How do you grip a surface where greasy side chains lie among charged and polar ones? That is the problem at this site on the helicase ATP-binding domain of rice (Oryza sativa subsp. japonica) DEAD-box ATP-dependent RNA helicase 28. A binder has to cover leucines and phenylalanines without stranding their polar neighbors away from water. All structures and binding changes here are computational predictions, not laboratory observations.

The target: IPLALTGRDICGSAITGSGKTAAFSLPVLERLLFRPKRVPAIRVLILTPTRELAAQVHSMIEKLAQFTDIRCCLIVGGLSTKVQEVALRSMPDIVVATPGRIIDHLRNSLSVGLEDLAILILDEADRLLELGFSAEIQELIRMCPRRRQTMLFSATMTEEINELVTLSLNKPVRL

The starting design, a 67-residue, three-helix minibinder: DILKKMKKVFKEIKSSDGKDKDELKKELFKLMREFAKEIADDEGLSDKEFDMMVDMYQKFLKYLLRN

Here is the predicted structure of the unmutated complex.
């Protein structure tokens, strides 16, 4: 957890994952306290395999950030695309999303981009790949700046996960 | 409930005079521990994991209140 404050990429096992959401959320929020507020931008993207997990992560971040001006947006399937498009145009600091819906917005909106992204988080990465999001994740990685902090959390470290780690993380600290 | 109480106390700290701040901060950190306990119970945290979360959030709140 304190290692997230060093800016190093992180590859973590979800086996000790109780408190996982708070564990990555607090360092993210601390880093965002020092953001250049005069430049609104999406700076953190958190990918989860399901809308239920995304909602849980979003709820936790909102609770932890309640005393700040940090904005967090939930982008998942099954909710209004138009409402989400408006929310994304406001340039929230944090986007919590499922891969399919956020990719659709990025493809279809010229005003939404990841050029200023500082942190990418892949939560439950083994489930992300099991559900078939590999292509979407790779596309999202190509849309992100190379100079970013990437955190990947997975319950299992399959060969496919190790390939994703190699593709997306740089010299990660393994937890 | 706990979150609403925390928000109220936080606002009081920002508007308060010197000595009252110390007492209000003590109450905020007490409420923060209660909030952290709810998270620990919901997520099944070990005692060690709970302590780590409390330490992190306490540092975060202290920074927000450093003025």
């Amino acid at each position: 957890i304190p290692l997230a404050l060093t800016g190093r990429d992180i590859c973590g096992s979800a086996i000790t994952g109780s408190g996982k959401t708070a564990a990555f959320s607090l360092p993210v929020l601390e880093r965002l306290l020092f953001r250049p507020k005069r430049v609104p931008a999406i700076r953190v993207l958190i990918l989860t395999p399901t809308r239920e997990l995304a909602a849980q992560v979003h709820s936790m971040i909102e609770k932890l950030a309640q005393f700040t001006d940090i904005r967090c947006c939930l982008i998942v399937g099954g909710l209004s695309t138009k409402v989400q498009e408006v929310a994304l145009r406001s340039m929230p600091d944090i986007v919590v999303a499922t891969p399919g819906r956020i990719i659709d917005h990025l493809r279809n909106s010229l005003s939404v981009g990841l050029e200023d992204l500082a942190i990418l988080i892949l939560d439950e990465a083994d489930r992300l790949l099991e559900l078939g999001f590999s292509a979407e994740i790779q596309e999202l990685i190509r849309m992100c700046p190379r100079r970013r902090q990437t955190m990947l959390f997975s319950a299992t470290m399959t060969e496919e996960i190790n390939e994703l780690v190699t593709l997306s993380l740089n010299k990660p600290v393994r937890l | 409930d706990i979150l609403k109480k925390m928000k109220k106390v936080f606002k009081e700290i920002k508007s308060s005079d010197g000595k009252d701040k110390d007492e209000l901060k003590k109450e905020l950190f007490k409420l923060m521990r209660e909030f952290a306990k709810e998270i620990a119970d919901d997520e099944g945290l070990s005692d060690k994991e709970f302590d780590m979360m409390v330490d992190m959030y306490q540092k975060f709140l202290k920074y927000l209140l450093r003025n």

Each candidate is made from the running best and compared with it.

Should Phe35Met + Glu49Met go into the affinity-maturation round? Binder Phe35, in helix 2, rests against target Lys63, while Glu49, in helix 3, grazes target Ser18.

Result: Optional; predicted binding seems unaffected, and the starting design stays. Met35 brushes target Lys63, Leu64 and Gln66, and Met49 brushes Gly19 and Ala23. Neither methionine appears buried enough to add much.

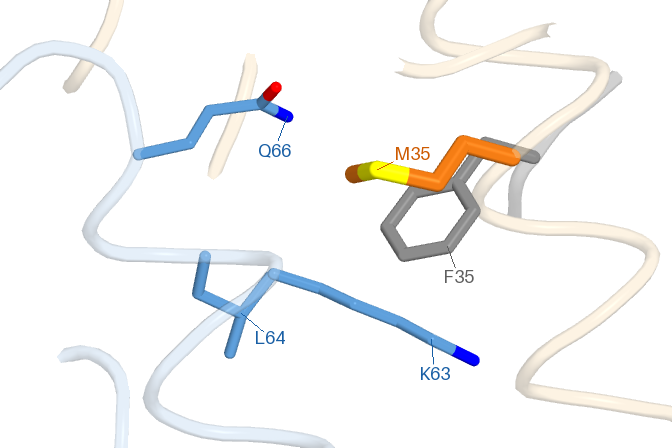
Phe35Met beside target Lys63, Leu64 and Gln66, with the old side chain gray, the new one orange and target residues blue. Throughout, dashed lines are the polar contacts of just the one model drawn; some don't hold up in repeat predictions, and the text doesn't count them.

Does the Tyr57Glu variant lose predicted affinity? Binder Tyr57, in helix 3, lies against target Leu26 and Leu64 and hydrogen-bonds to the latter's backbone.

Result: Yes, a large loss is predicted, and the mutation is dropped. The binder can no longer be placed reliably. A likely reason is that a short, charged glutamate makes a poor cover for two leucines.

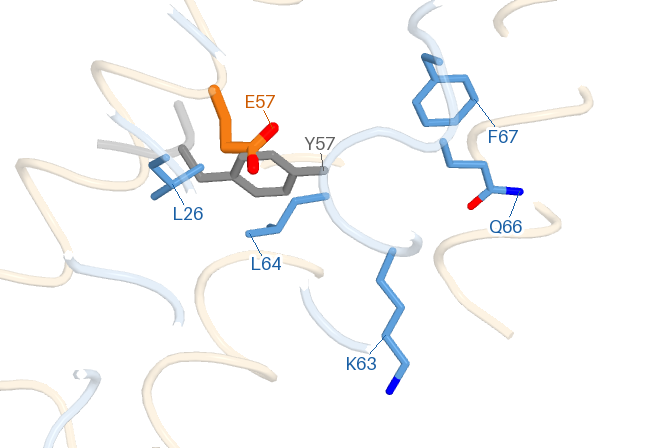
Tyr57Glu with target Leu26, Leu64 and Phe67.

Say we engineer Tyr63Leu + Asn67Gln into the binder. Tyr63, in helix 3, contacts target Leu33 and Phe34, while the terminal Asn67 has no stable partner. Gain, loss, or no real change?

Result: A predicted gain, and this becomes the running best. Leu63 settles against target Glu30, as does binder Lys59, and Gln67 hydrogen-bonds to the backbone of target Leu33. Glutamine's extra reach may help, though the two mutations' effects cannot be separated.

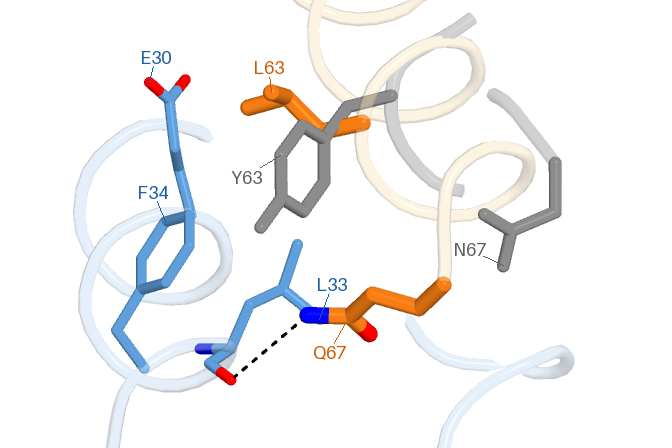
Tyr63Leu + Asn67Gln near target Glu30, Leu33 and Phe34.

Any predicted binding penalty from Ser15Ala? Binder Ser15, in helix 1, makes no lasting contact with the target.

Result: None is predicted, and no bonus either, so serine stays. Binder Glu43 picks up contact with target Ser18, but Ala15 remains off the interface, which probably explains the indifference.

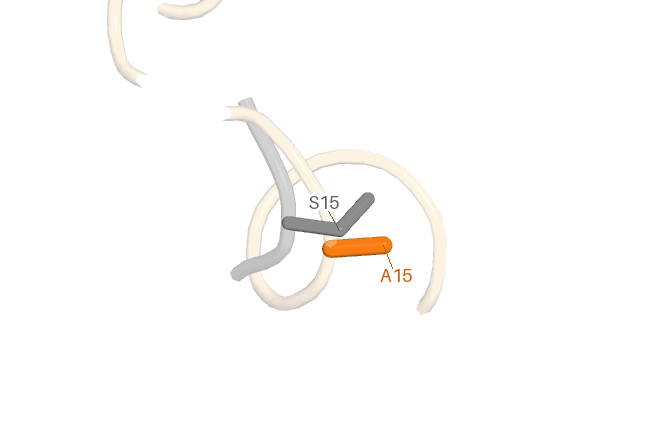
Ser15Ala, with no target residue close enough to draw.

Should Leu3Gln + Leu45Met + Met56Gln go forward? Binder Leu3, in helix 1, leans on target Lys63 and Gln66. Loop residue Leu45 covers target Gly19, and Met56, in helix 3, meets target Ile1, Leu26 and Pro27.

Result: Yes; the set seems to boost predicted binding, and all three join the running best. Gln3 only skims the old partners, Met45 still covers Gly19, and Gln56 keeps Leu26. Binder Lys7 gains target Gln66, and binder Glu43 trades Gly19 for Met60. These contacts do not readily explain the gain or single out a mutation.

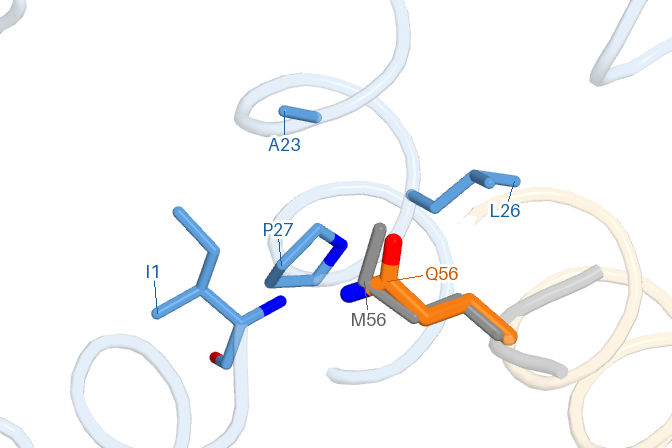
Met56Gln among target Ile1, Ala23, Leu26 and Pro27.

Does the Gln3His + Phe10Met variant lose predicted affinity? Both positions are in binder helix 1, where Gln3 skims target Lys63 and Gln66 and Phe10 presses on target Phe67.

Result: Yes, modelled affinity falls, and the pair is set aside. His3 grazes target Gln66 and Phe67, and Met10 still meets Phe67. Binder Lys7, Met53 and Leu61 lose their respective contacts with target Gln66, Ala22 and Phe67. Giving up a pairing of aromatic rings may be costly, but the histidine could also be responsible.

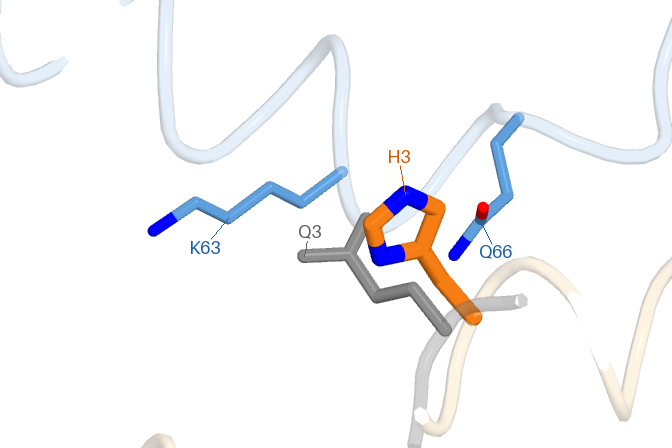
Gln3His beside target Lys63 and Gln66.

Say we build in Leu45's successor mutation Met45Trp together with Leu64Tyr. The binder's loop Met45 covers target Gly19, and its helix 3 Leu64 contacts target Phe67 and Thr68. Gain, loss, or no real change from Met45Trp + Leu64Tyr?

Result: A predicted loss, so neither is kept. Trp45 spreads over target Ser18, Gly19 and Ala22, while Tyr64 adds target Leu33 and a hydrogen bond to the Phe67 backbone. However, binder Met53 leaves Ala22 and binder Leu61 leaves Phe67. The larger rings may make their contacts at the expense of the surrounding fit.

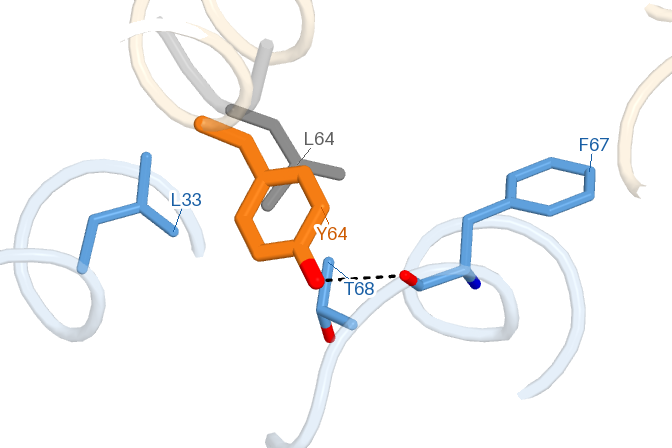
Leu64Tyr with target Leu33, Phe67 and Thr68.

Any predicted penalty from Lys59Met? Binder Lys59, in helix 3, lies against target Glu30 and forms a salt bridge with it.

Result: None, and no computed bonus either; lysine stays. Met59 has no persistent target contact, so the bridge looks dispensable, perhaps because pairing the charges only just repays the cost of pulling water off them.

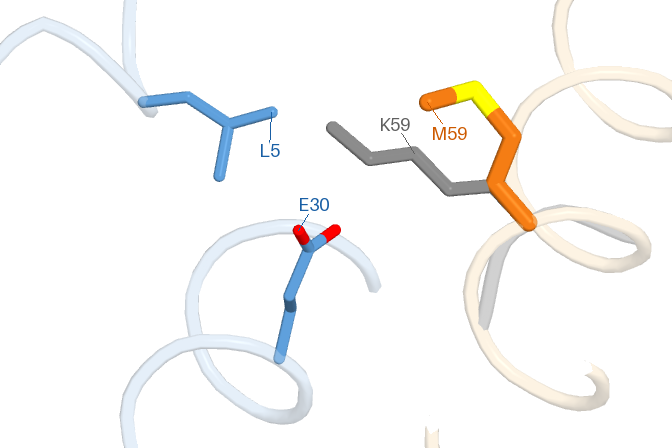
Lys59Met near target Leu5 and Glu30.

Should Glu49Val + Met53Ala + Lys59His go into the maturation round? Along binder helix 3, Glu49 grazes target Ser18, Met53 sits on target Ala22, and Lys59 pairs with target Glu30.

Result: No; it seems to undermine predicted binding severely. Val49 brushes target Ser18 and Gly19, Ala53 scarcely reaches Leu26, and His59 hydrogen-bonds to Glu30. Since positions 49 and 59 have tolerated other replacements, lost bulk at 53 is a reasonable suspect, although this candidate does not isolate it.

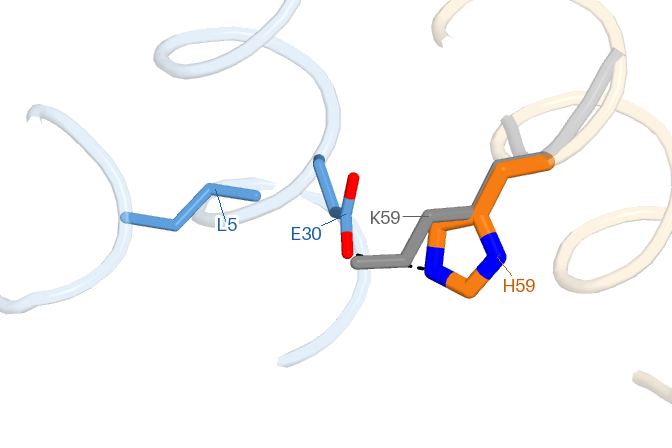
Lys59His near target Leu5 and Glu30.

Does the Leu63Lys variant lose predicted affinity? Binder Leu63, late in helix 3, rests against target Glu30.

Result: No, computed affinity is about the same, and leucine stays. The new lysine keeps that contact and forms a salt bridge with Glu30, while binder Lys59 loses its own. One bridge apparently just replaces another.

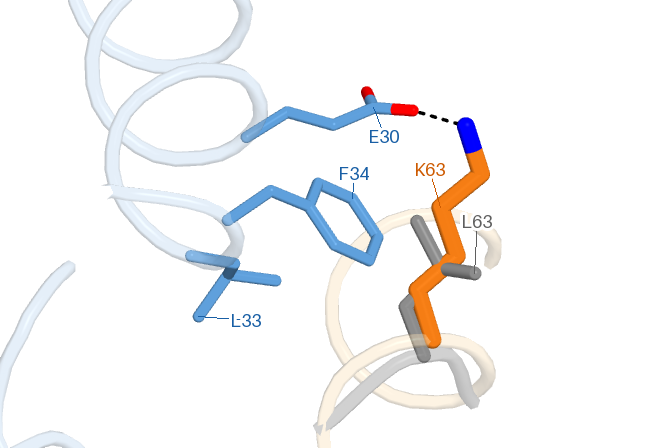
Leu63Lys with target Glu30, Leu33 and Phe34.

Say we engineer Leu28Phe into binder helix 2, where Leu28 has no regular contact with the target. Gain, loss, or no real change?

Result: A predicted gain, and Phe28 enters the running best. It reaches target Phe67, while binder Leu61 loses touch with that ring and binder Gln3 gains a hydrogen bond to target Gln66. The larger aromatic side chain probably spans a gap that leucine cannot, enclosing Phe67 more fully.

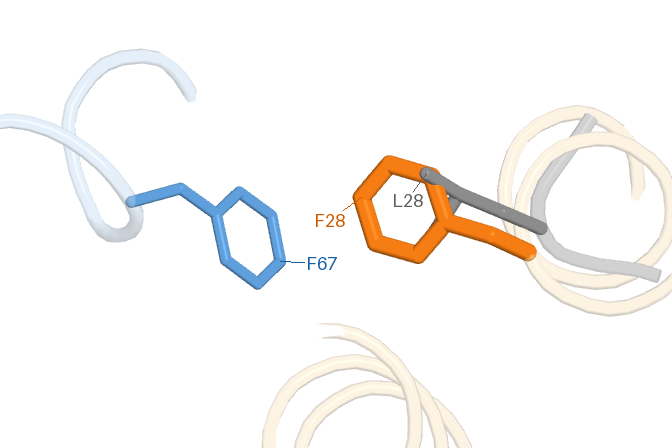
Leu28Phe beside target Phe67.

Any predicted binding penalty from Met53Phe? Binder Met53, in helix 3, sits on target Ala22.

Result: None; it's a predicted bonus, and the running best takes it on. Phe53 keeps Ala22 and adds target Leu26 and Leu64. Binder Phe60 gains target Leu26 and binder Leu64 gains target Leu33, although the salt bridge from binder Lys59 goes. A broad, rigid ring seems to fill this hydrophobic patch better than flexible methionine.

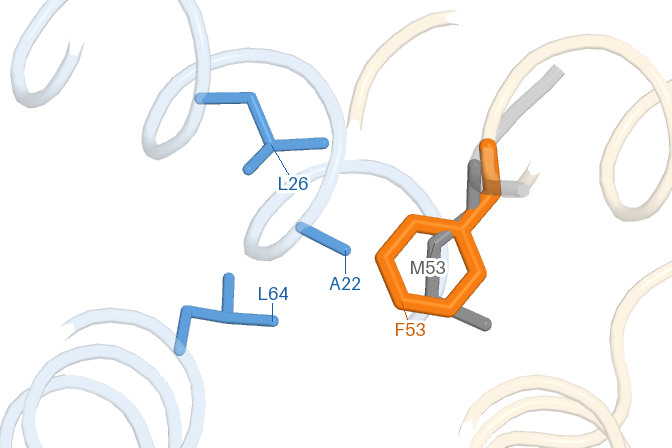
Met53Phe among target Ala22, Leu26 and Leu64.

Should Met45Asn be carried forward? Binder Met45, in the loop between helices 2 and 3, covers target Gly19.

Result: No; it seems to weaken modelled binding greatly. The binder adopts a different pose, with Asn45 only grazing target Ile15. Glycine leaves its backbone open to a nonpolar cover such as leucine or methionine, a role that short, polar asparagine probably cannot fill.

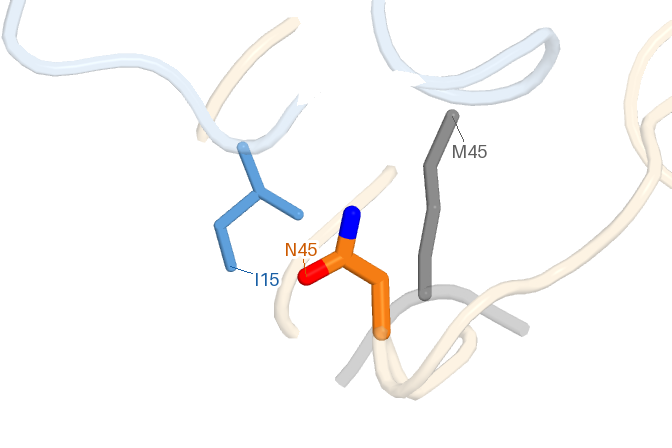
Met45Asn near target Ile15, with the old binder overlaid on the new pose.

Does the Phe60Met variant lose predicted affinity? Binder Phe60, in helix 3, nestles among target Leu26, Leu29, Glu30, Leu33 and Thr68.

Result: Yes, affinity is expected to drop, so phenylalanine stays. Met60 holds Leu29, Glu30 and Leu33 but misses Leu26 and Thr68, and binder Leu64 slips off Leu33. Binder Lys59 regains its salt bridge, which is apparently too little to replace the ring's breadth.

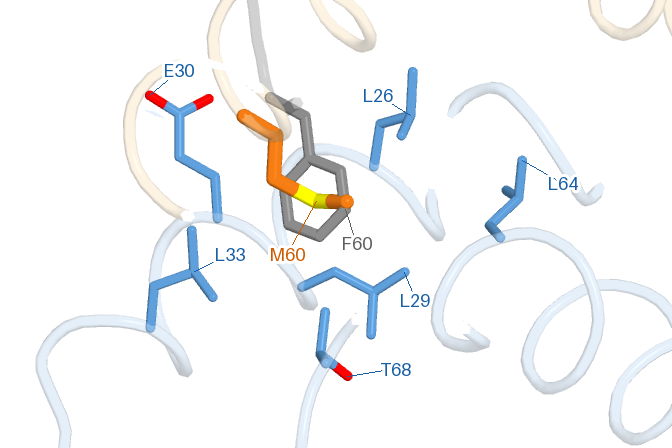
Phe60Met among target Leu26, Leu29, Glu30, Leu33 and Thr68.

Say we introduce Lys7Ser + Glu43Leu + Tyr57Val. Binder Lys7, in helix 1, brushes target Gln66 and Phe67. Glu43, in helix 2, hydrogen-bonds to target Ser18 and touches Met60. Tyr57 covers target Leu26 and Leu64, bonding to the latter's backbone. Gain, loss, or no real change?

Result: A large predicted loss, and none is kept. Ser7 skims Phe67, Leu43 shifts to target Gln56, and Val57 hardly reaches the leucines. The hydrogen bonds from 43 and 57 vanish, and a new salt bridge from binder Asp42 to target Lys63 does not compensate. The outcome echoes Tyr57Glu, though all three mutations may contribute.

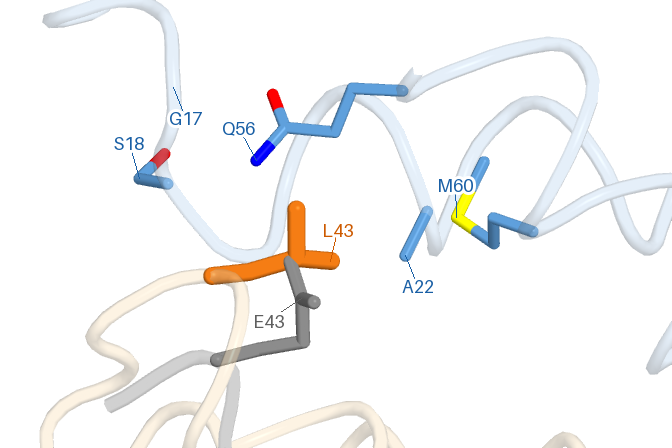
Glu43Leu with target Ser18, Gln56 and Met60.

Any predicted penalty from Gln56Phe? Binder Gln56, in helix 3, now lightly touches target Ile1, Pro2, Ala23 and Leu26.

Result: Yes, a heavy one is predicted, and glutamine stays. Phe56 engages target Ile1, Leu5, Leu26, Pro27 and Glu30. Yet binder Glu43, Phe60 and Leu64 lose their respective packing against target Ser18, Leu26 and Leu33. The ring may act as a wedge, disturbing contacts worth more than its own.

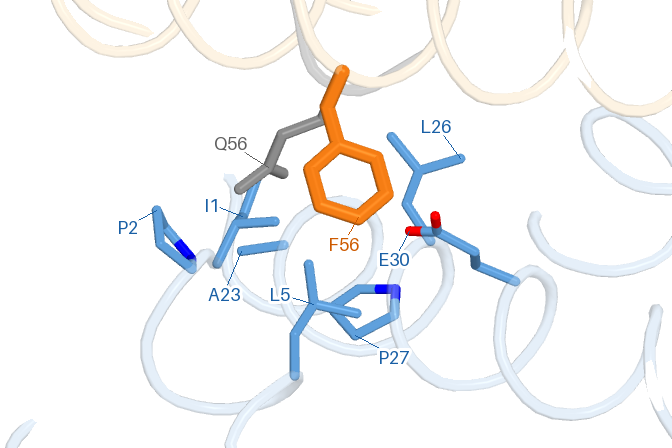
Gln56Phe among target Ile1, Leu5, Leu26, Pro27 and Glu30.

The best design overall carries Leu3Gln + Leu28Phe + Leu45Met + Met53Phe + Met56Gln + Tyr63Leu + Asn67Gln. It is predicted to bind far better than the start, with a confidently modelled interface.

Its sequence: DIQKKMKKVFKEIKSSDGKDKDELKKEFFKLMREFAKEIADDEGMSDKEFDMFVDQYQKFLKLLLRQ

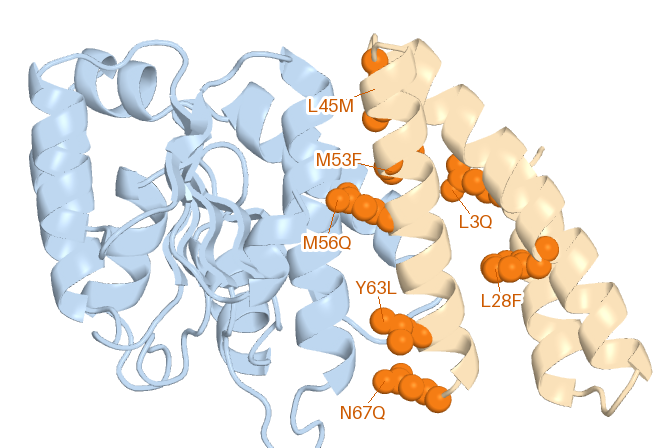
The final complex, with the target pale blue, the binder pale orange and side chains that differ from the start as orange spheres.

For this target, the predictions favor an aromatic stripe along binder helix 3. Phe53, Tyr57 and Phe60 share target Leu26 and cover the surface around it, with the tyrosine also bonding to the backbone of target Leu64. They also favor a nonpolar enclosure for target Phe67, built from binder Met6, Phe10, Phe28 and Leu64, and a medium-sized nonpolar residue at binder position 45 over target Gly19. At the edges, binder Gln3, Glu43 and Gln67 hydrogen-bond to target Gln66, Ser18 and the Leu33 backbone, though their individual worth is untested.

Salt bridges to target Glu30 seem to earn little. The predictions argue against giving up the binder's rings at 57 and 60, putting a short polar residue at 45, or replacing glutamine with a bulky ring at 56. Added bulk is favored where it appears to fill a gap, as at 28 and 53, and best avoided where it unseats the main hydrophobic contacts.